# Nanobody substitutions against an LprI family protein

The target is a lysozyme inhibitor LprI family protein from Comamonadaceae.

Target sequence: MKPLFSMLAALCFVFPQTSHAQAHTLVVKQCIAENSGASSIDCLEKSFRETQRNIARLEKGILDKLKRKLRANDITKTHYELAVSSLVDASKKFARFGERQCDFSIGASGAVASGSGQVRWSCLIQLNDWRIQYLDAVLSEK

Starting nanobody, numbered sequentially along the chain: QVQLVESGGGLVQAEGSLRLSCLVSGDISDVALMGWYRQAPGKQREFVARIFSSGSINYADSVRGRFTISKDNSKKTLYLQMGSLQPEDTAVYYCRLLYDGTYWGQGTQVTVSS

All structures and outcomes here are model predictions, untested by experiment.

## Design 1

Q: In the template (the best design so far, initially the starting nanobody), CDR3 residue Tyr99 packs against target Arg57. Does p.Tyr99Asp increase predicted binding, decrease it or leave it unchanged?

A: It decreases it sharply, and no reliable pose emerges. Aspartate could pair with arginine, but that apparently cannot replace a broad aromatic ring. Only improvements carry forward, so the template stays.

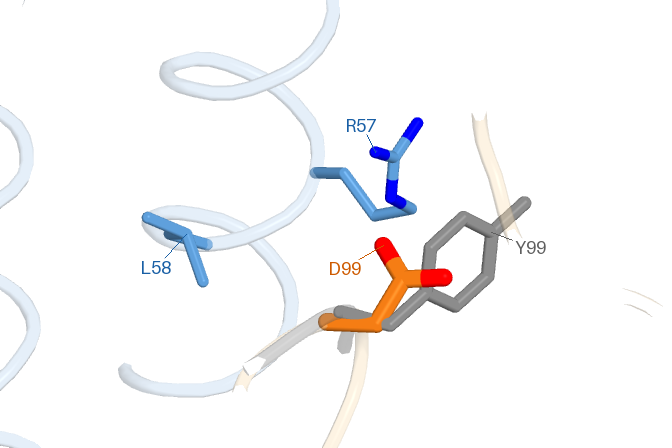
p.Tyr99Asp overlaid on the template's pose near Arg57 and Leu58, with the old side chain gray, the new one orange and target residues blue. Dashes in these pictures mark polar contacts in a single prediction; a bond that most other predictions lack is treated as absent in the text.

## Design 2

Q: Binder Phe52, in CDR2, rests on the target's helical residues Asp129, Ile132 and Gln133. What does p.Phe52Trp do to complex formation?

A: Complex formation is predicted to be strongly disfavoured, with no convincing pose. Tryptophan is also aromatic, but its larger ring may not fit here.

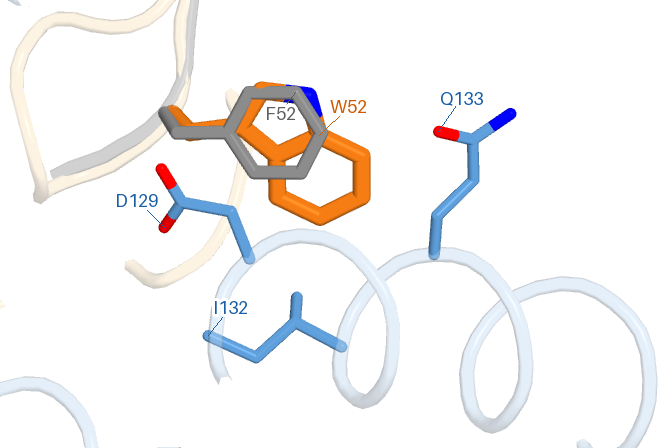
p.Phe52Trp overlaid on the template's pose near target Asp129, Ile132 and Gln133.

## Design 3

Q: Beside Phe52's patch, binder Ser56 hydrogen-bonds to target Asp129. Does p.Phe52Lys/p.Ser56Leu raise predicted binding?

A: It doesn't; it lowers it greatly. Lys52 hydrogen-bonds to target Gln133 and the Asp129 backbone, while Leu56 packs against target His24, Thr25 and Asp129. These contacts seem a poor trade for the ring's packing on Ile132 and the serine's hydrogen bond, though either substitution could be responsible.

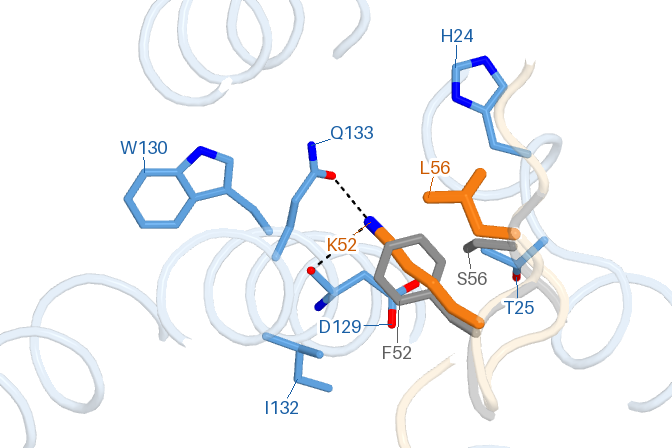
p.Phe52Lys/p.Ser56Leu with target His24, Thr25, Asp129, Trp130, Ile132 and Gln133.

## Design 4

Q: Binder Ser54, in CDR2, hydrogen-bonds to target Asp129 and, backbone to backbone, to Val27. CDR3's Thr102 only grazes target Asp136 and Ser140. How does p.Ser54Lys/p.Thr102Tyr change predicted binding?

A: It decreases it steeply, leaving no dependable pose. A long lysine may crowd the serine's site, but its effect cannot be separated from the tyrosine's.

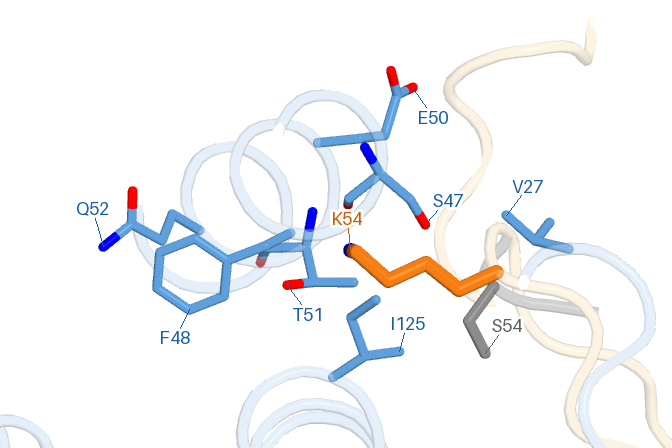
p.Ser54Lys overlaid on the template's pose near target Val27, Ser47, Glu50, Thr51 and Ile125.

## Design 5

Q: Binder Ser54 bonds to target Val27 and Asp129, while Thr102 sits at the interface's edge. What is the outlook for the complex with p.Ser54Leu/p.Thr102Lys?

A: The complex is predicted to be heavily disfavoured, and the model cannot place the binder confidently. Leucine has no hydroxyl to offer Asp129, a plausible cause, though the lysine may contribute.

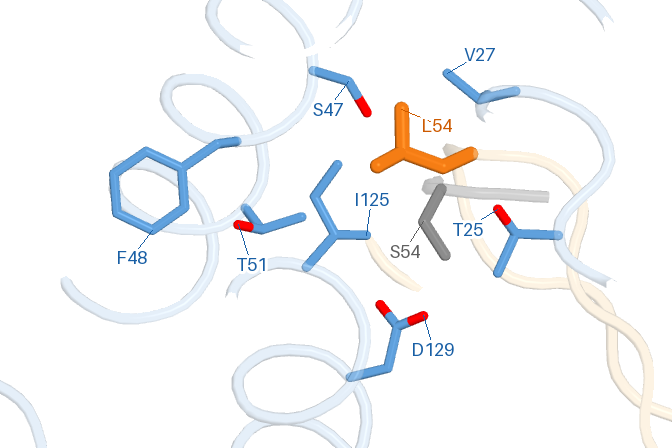
p.Ser54Leu overlaid on the template's pose near target Val27, Thr51, Ile125 and Asp129.

## Design 6

Q: Binder Tyr99 lies against target Arg57. Does p.Tyr99Thr raise predicted binding?

A: No, it lowers it greatly, and the pose is uncertain. Threonine keeps a hydroxyl, but probably lacks the reach and flat surface needed to cover arginine.

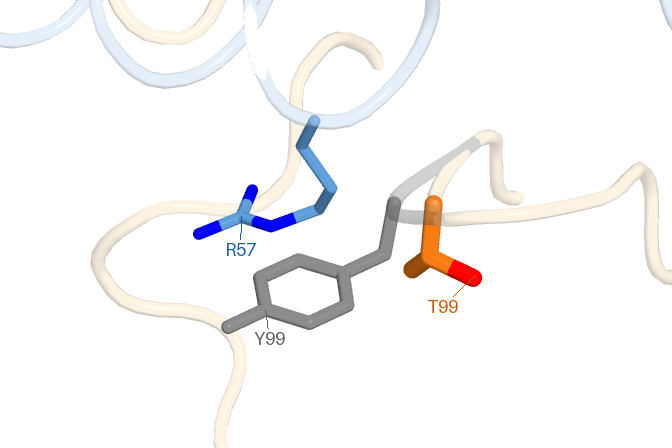
p.Tyr99Thr beside target Arg57.

## Design 7

Q: Binder Ser54 links to target Val27 and Asp129. Is predicted binding increased, decreased or unchanged by p.Ser54Phe?

A: Greatly decreased, with no trustworthy pose. This substitution stands alone, so position 54 itself is sensitive. A bulky, nonpolar ring probably suits neither the space nor the neighbouring carboxylate.

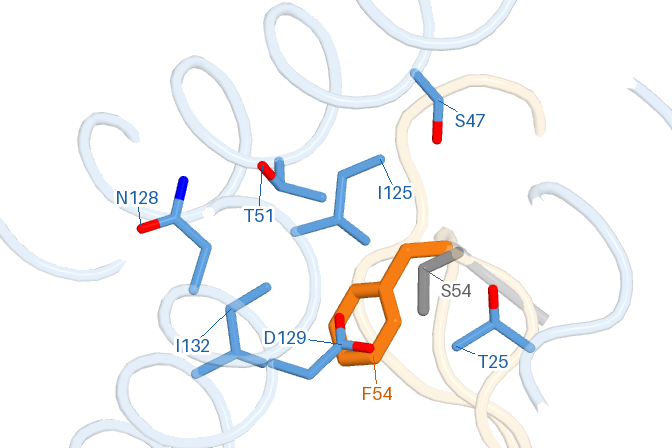
p.Ser54Phe overlaid on the template's pose near target Thr51, Ile125, Asp129 and Ile132.

## Design 8

Q: Binder Tyr99 and Asp100 both press on target Arg57. How does p.Tyr99Ser affect complex formation?

A: Complex formation is predicted to be strongly disfavoured. Ser99 hardly reaches Arg57, and Asp100 loses its contact too. The tyrosine may therefore hold this stretch of CDR3 against the target.

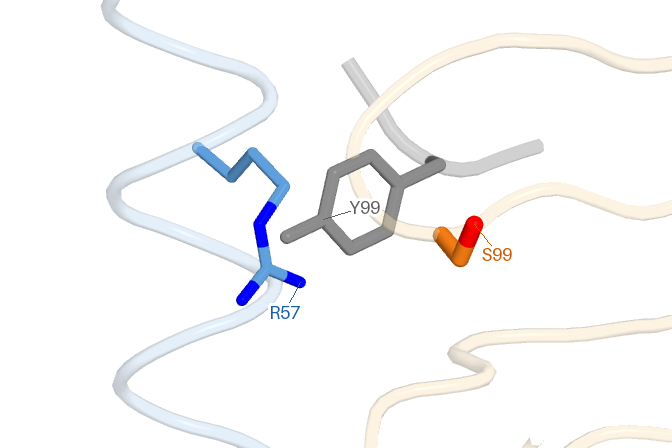
p.Tyr99Ser beside target Arg57.

## Design 9

Q: Binder Phe52 covers target Asp129, Ile132 and Gln133, and Ser54 bonds to target Val27 and Asp129. Does p.Phe52Tyr/p.Ser54Leu raise predicted binding?

A: It doesn't; predicted binding falls steeply, without a settled pose. Leu54 also appears in design 5, so losing the serine may be explanation enough. Tyrosine's own effect remains unknown.

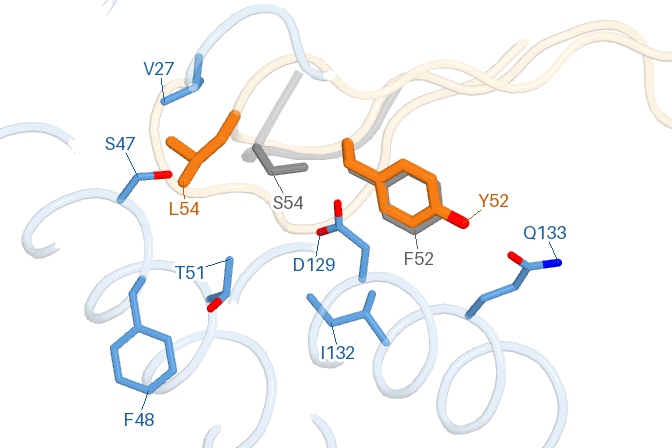
p.Phe52Tyr/p.Ser54Leu overlaid on the template's pose near target Val27, Asp129, Ile132 and Gln133.

## Design 10

Q: In CDR3, Leu98 packs against target Leu58 and Asp136, and Tyr99 against target Arg57. Which way does p.Leu98Tyr/p.Tyr99Val move predicted binding?

A: Far downward, and no clear pose is found. A ring at position 98 apparently cannot make up for one removed from 99. Whether it does harm itself is unresolved.

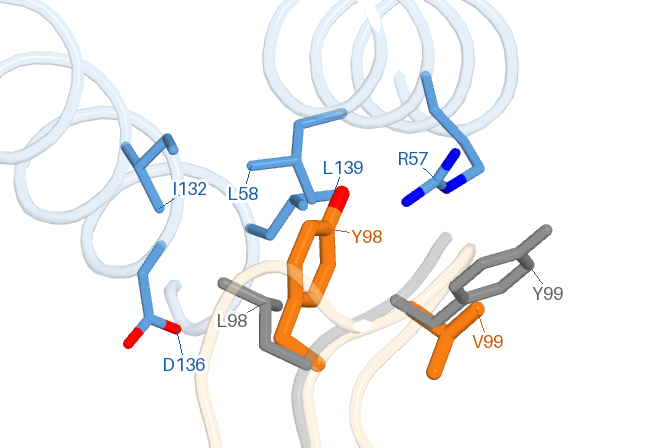
p.Leu98Tyr/p.Tyr99Val overlaid on the template's pose near target Arg57, Leu58 and Asp136.

## Design 11

Q: Binder Ser53, in CDR2, hydrogen-bonds to target Asn54. What does p.Ser53Arg mean for the complex?

A: The complex is predicted to be much less favoured, with no credible pose. Arginine can donate hydrogen bonds, but is probably too long to replace this close contact.

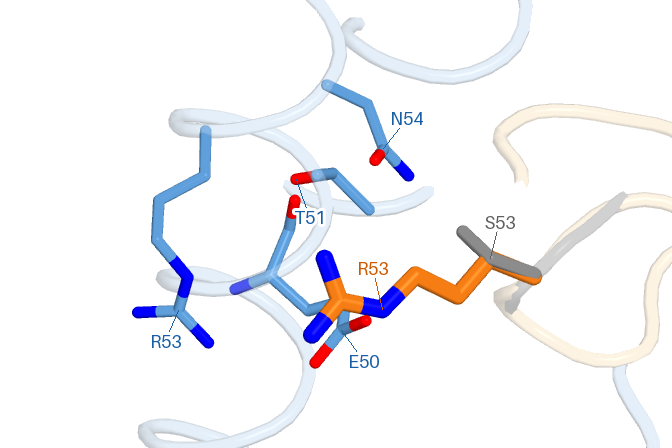
p.Ser53Arg overlaid on the template's pose near target Glu50, Thr51, Arg53 and Asn54.

## Design 12

Q: Binder Phe52 sits on target Asp129, Ile132 and Gln133. Does p.Phe52Lys alone raise predicted binding?

A: No, it lowers it sharply, and the binder has no reliable placement. Design 3 thus needs no Leu56 to explain its decline. A positive charge near Asp129 seems no replacement for the phenyl ring's fit.

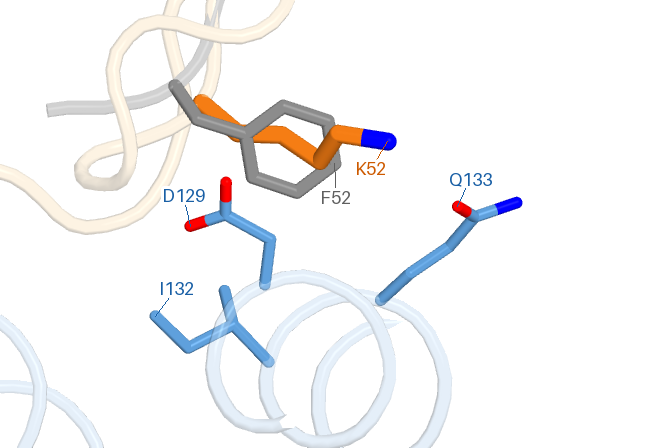
p.Phe52Lys overlaid on the template's pose near target Asp129, Ile132 and Gln133.

## Design 13

Q: Binder Arg50, in CDR2, brushes target Gln133, while Tyr99 leans on target Arg57. Does p.Arg50Asn/p.Tyr99Glu increase, decrease or preserve predicted binding?

A: It decreases it greatly, leaving the pose unresolved. As with aspartate, an acid seems unable to stand in for the tyrosine, although Asn50 may share responsibility.

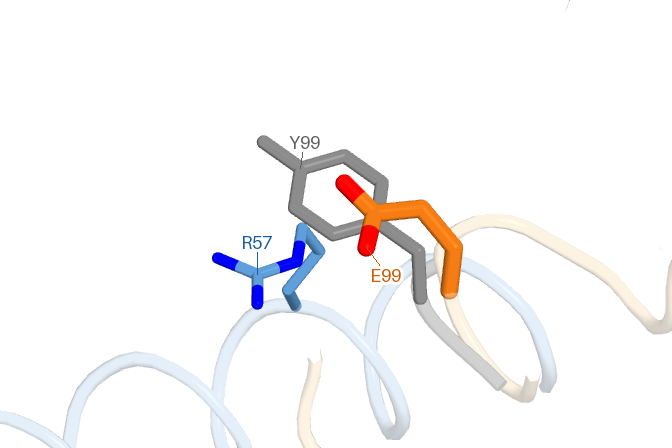
p.Tyr99Glu overlaid on the template's pose near target Arg57.

## Design 14

Q: Binder Ser54 bonds to target Val27 and Asp129, and Gly55 skims target Thr25, Leu26 and Val27. How does the complex fare with p.Ser54Thr/p.Gly55Leu?

A: Complex formation is predicted to be strongly disfavoured. Yet Thr54 keeps both hydrogen bonds and packs against target Val27, Ile125 and Asp129, while Leu55 meets target Leu26. The contacts don't explain the loss. Threonine's branching or the removal of flexible glycine might strain the loop.

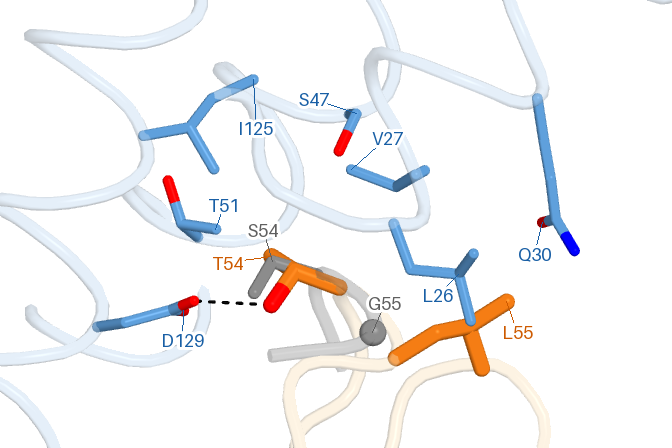
p.Ser54Thr/p.Gly55Leu with target Leu26, Val27, Ile125 and Asp129.

## Design 15

Q: Binder Ala32, in CDR1, packs against target Asn54. Does p.Ala32Thr raise predicted binding?

A: It doesn't; it lowers it greatly. Thr32 adds hydrogen bonds to target Asn54 and Arg57, and binder Arg50 now packs on target Gln133, but binder Asp100 leaves Arg57. The larger residue may nudge the binder out of its best fit.

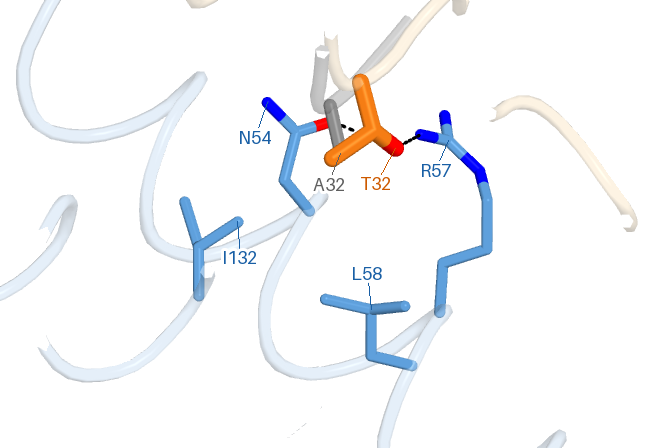
p.Ala32Thr with target Asn54, Arg57, Leu58 and Ile132.

## Design 16

Q: Binder Phe52 contacts target Asp129, Ile132 and Gln133, and Tyr99 contacts target Arg57. Is predicted binding increased, decreased or unchanged by p.Phe52Val/p.Tyr99Leu?

A: Sharply decreased, with no firm pose. Hydrophobicity alone seems insufficient to replace the two rings, though their separate contributions are unknown.

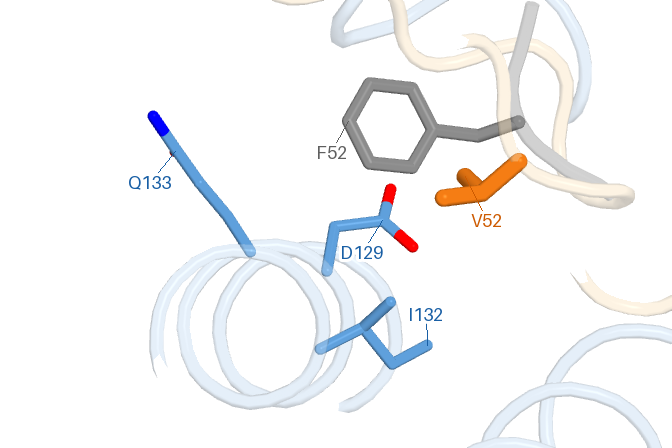
p.Phe52Val with target Asp129, Ile132 and Gln133.

## Design 17

Q: Binder Asn58, in CDR2, only just reaches target Gln133, and CDR3's Gly101 has no steady target contact. What does p.Asn58Gln/p.Gly101Arg do to complex formation?

A: Complex formation is predicted to be favoured, and this design becomes the template. Gln58 hydrogen-bonds to Gln133, Arg101 grazes target Leu139, and binder Ile57 now packs against target Leu26. Glutamine's extra methylene plausibly brings its amide within reach, but neither substitution can be credited alone.

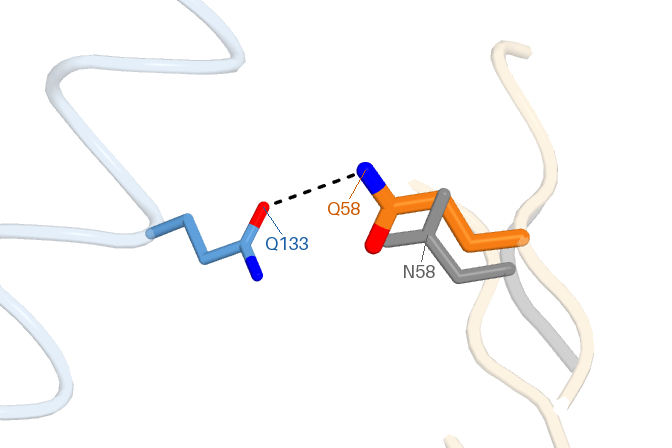
p.Asn58Gln beside target Gln133.

## Design 18

Q: In the template carrying Gln58 and Arg101, binder Thr102 lightly touches target Asp136 and Ser140. Does p.Thr102Val raise predicted binding?

A: It does, and the substitution is kept. Val102 makes the same faint contacts, while binder Ile57 loses its packing on target Leu26, so the contacts don't explain the gain. Swapping a hydroxyl for a methyl at similar size may help CDR3 settle.

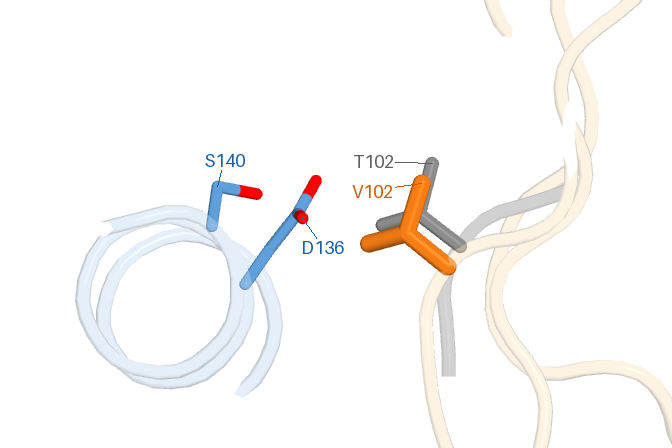
p.Thr102Val with target Asp136 and Ser140.

## What the target wants

The best design carries p.Asn58Gln/p.Gly101Arg/p.Thr102Val. It is predicted to bind far better than the starting nanobody, with moderate confidence in its interface.

Final sequence: QVQLVESGGGLVQAEGSLRLSCLVSGDISDVALMGWYRQAPGKQREFVARIFSSGSIQYADSVRGRFTISKDNSKKTLYLQMGSLQPEDTAVYYCRLLYDRVYWGQGTQVTVSS

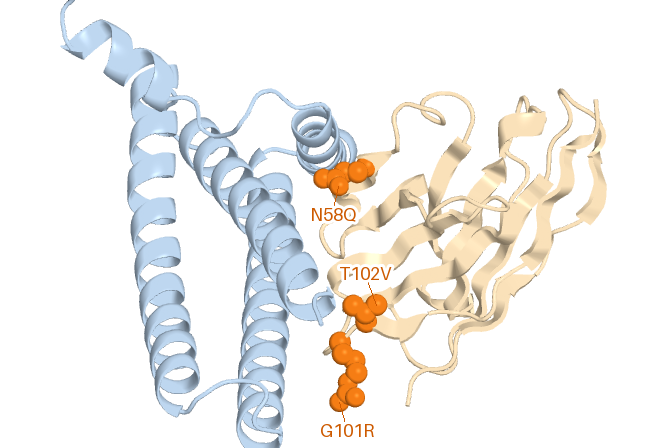
The final complex, with the target pale blue, the binder pale orange and side chains differing from the start as orange spheres.

On this largely helical site, the predictions favour keeping two binder rings: Phe52 over target Asp129, Ile132 and Gln133, and Tyr99 against target Arg57. They also favour small residues at close quarters: binder Ala32 and Ser53 at target Asn54, and binder Ser54 hydrogen-bonded to target Asp129.

Binder Ser56 also bonds to Asp129, and Leu98 packs on target Leu58 and Asp136, though neither is varied alone. Among unvaried binder residues, Arg96 forms a salt bridge with target Asp136, Leu33 packs on target Ile132 and Asp136, and Asp30 and Asp100 contact target Arg57.

The predicted gains come at the binder's margins, from Gln58 reaching target Gln133, introduced together with Arg101, and from a compact, nonpolar Val102. Arg101 ends up near the like-charged target Arg68, so its own value is uncertain.

The predictions argue against replacing either ring, enlarging the small residues, or trading established packing for a complementary charge or extra hydrogen bonds.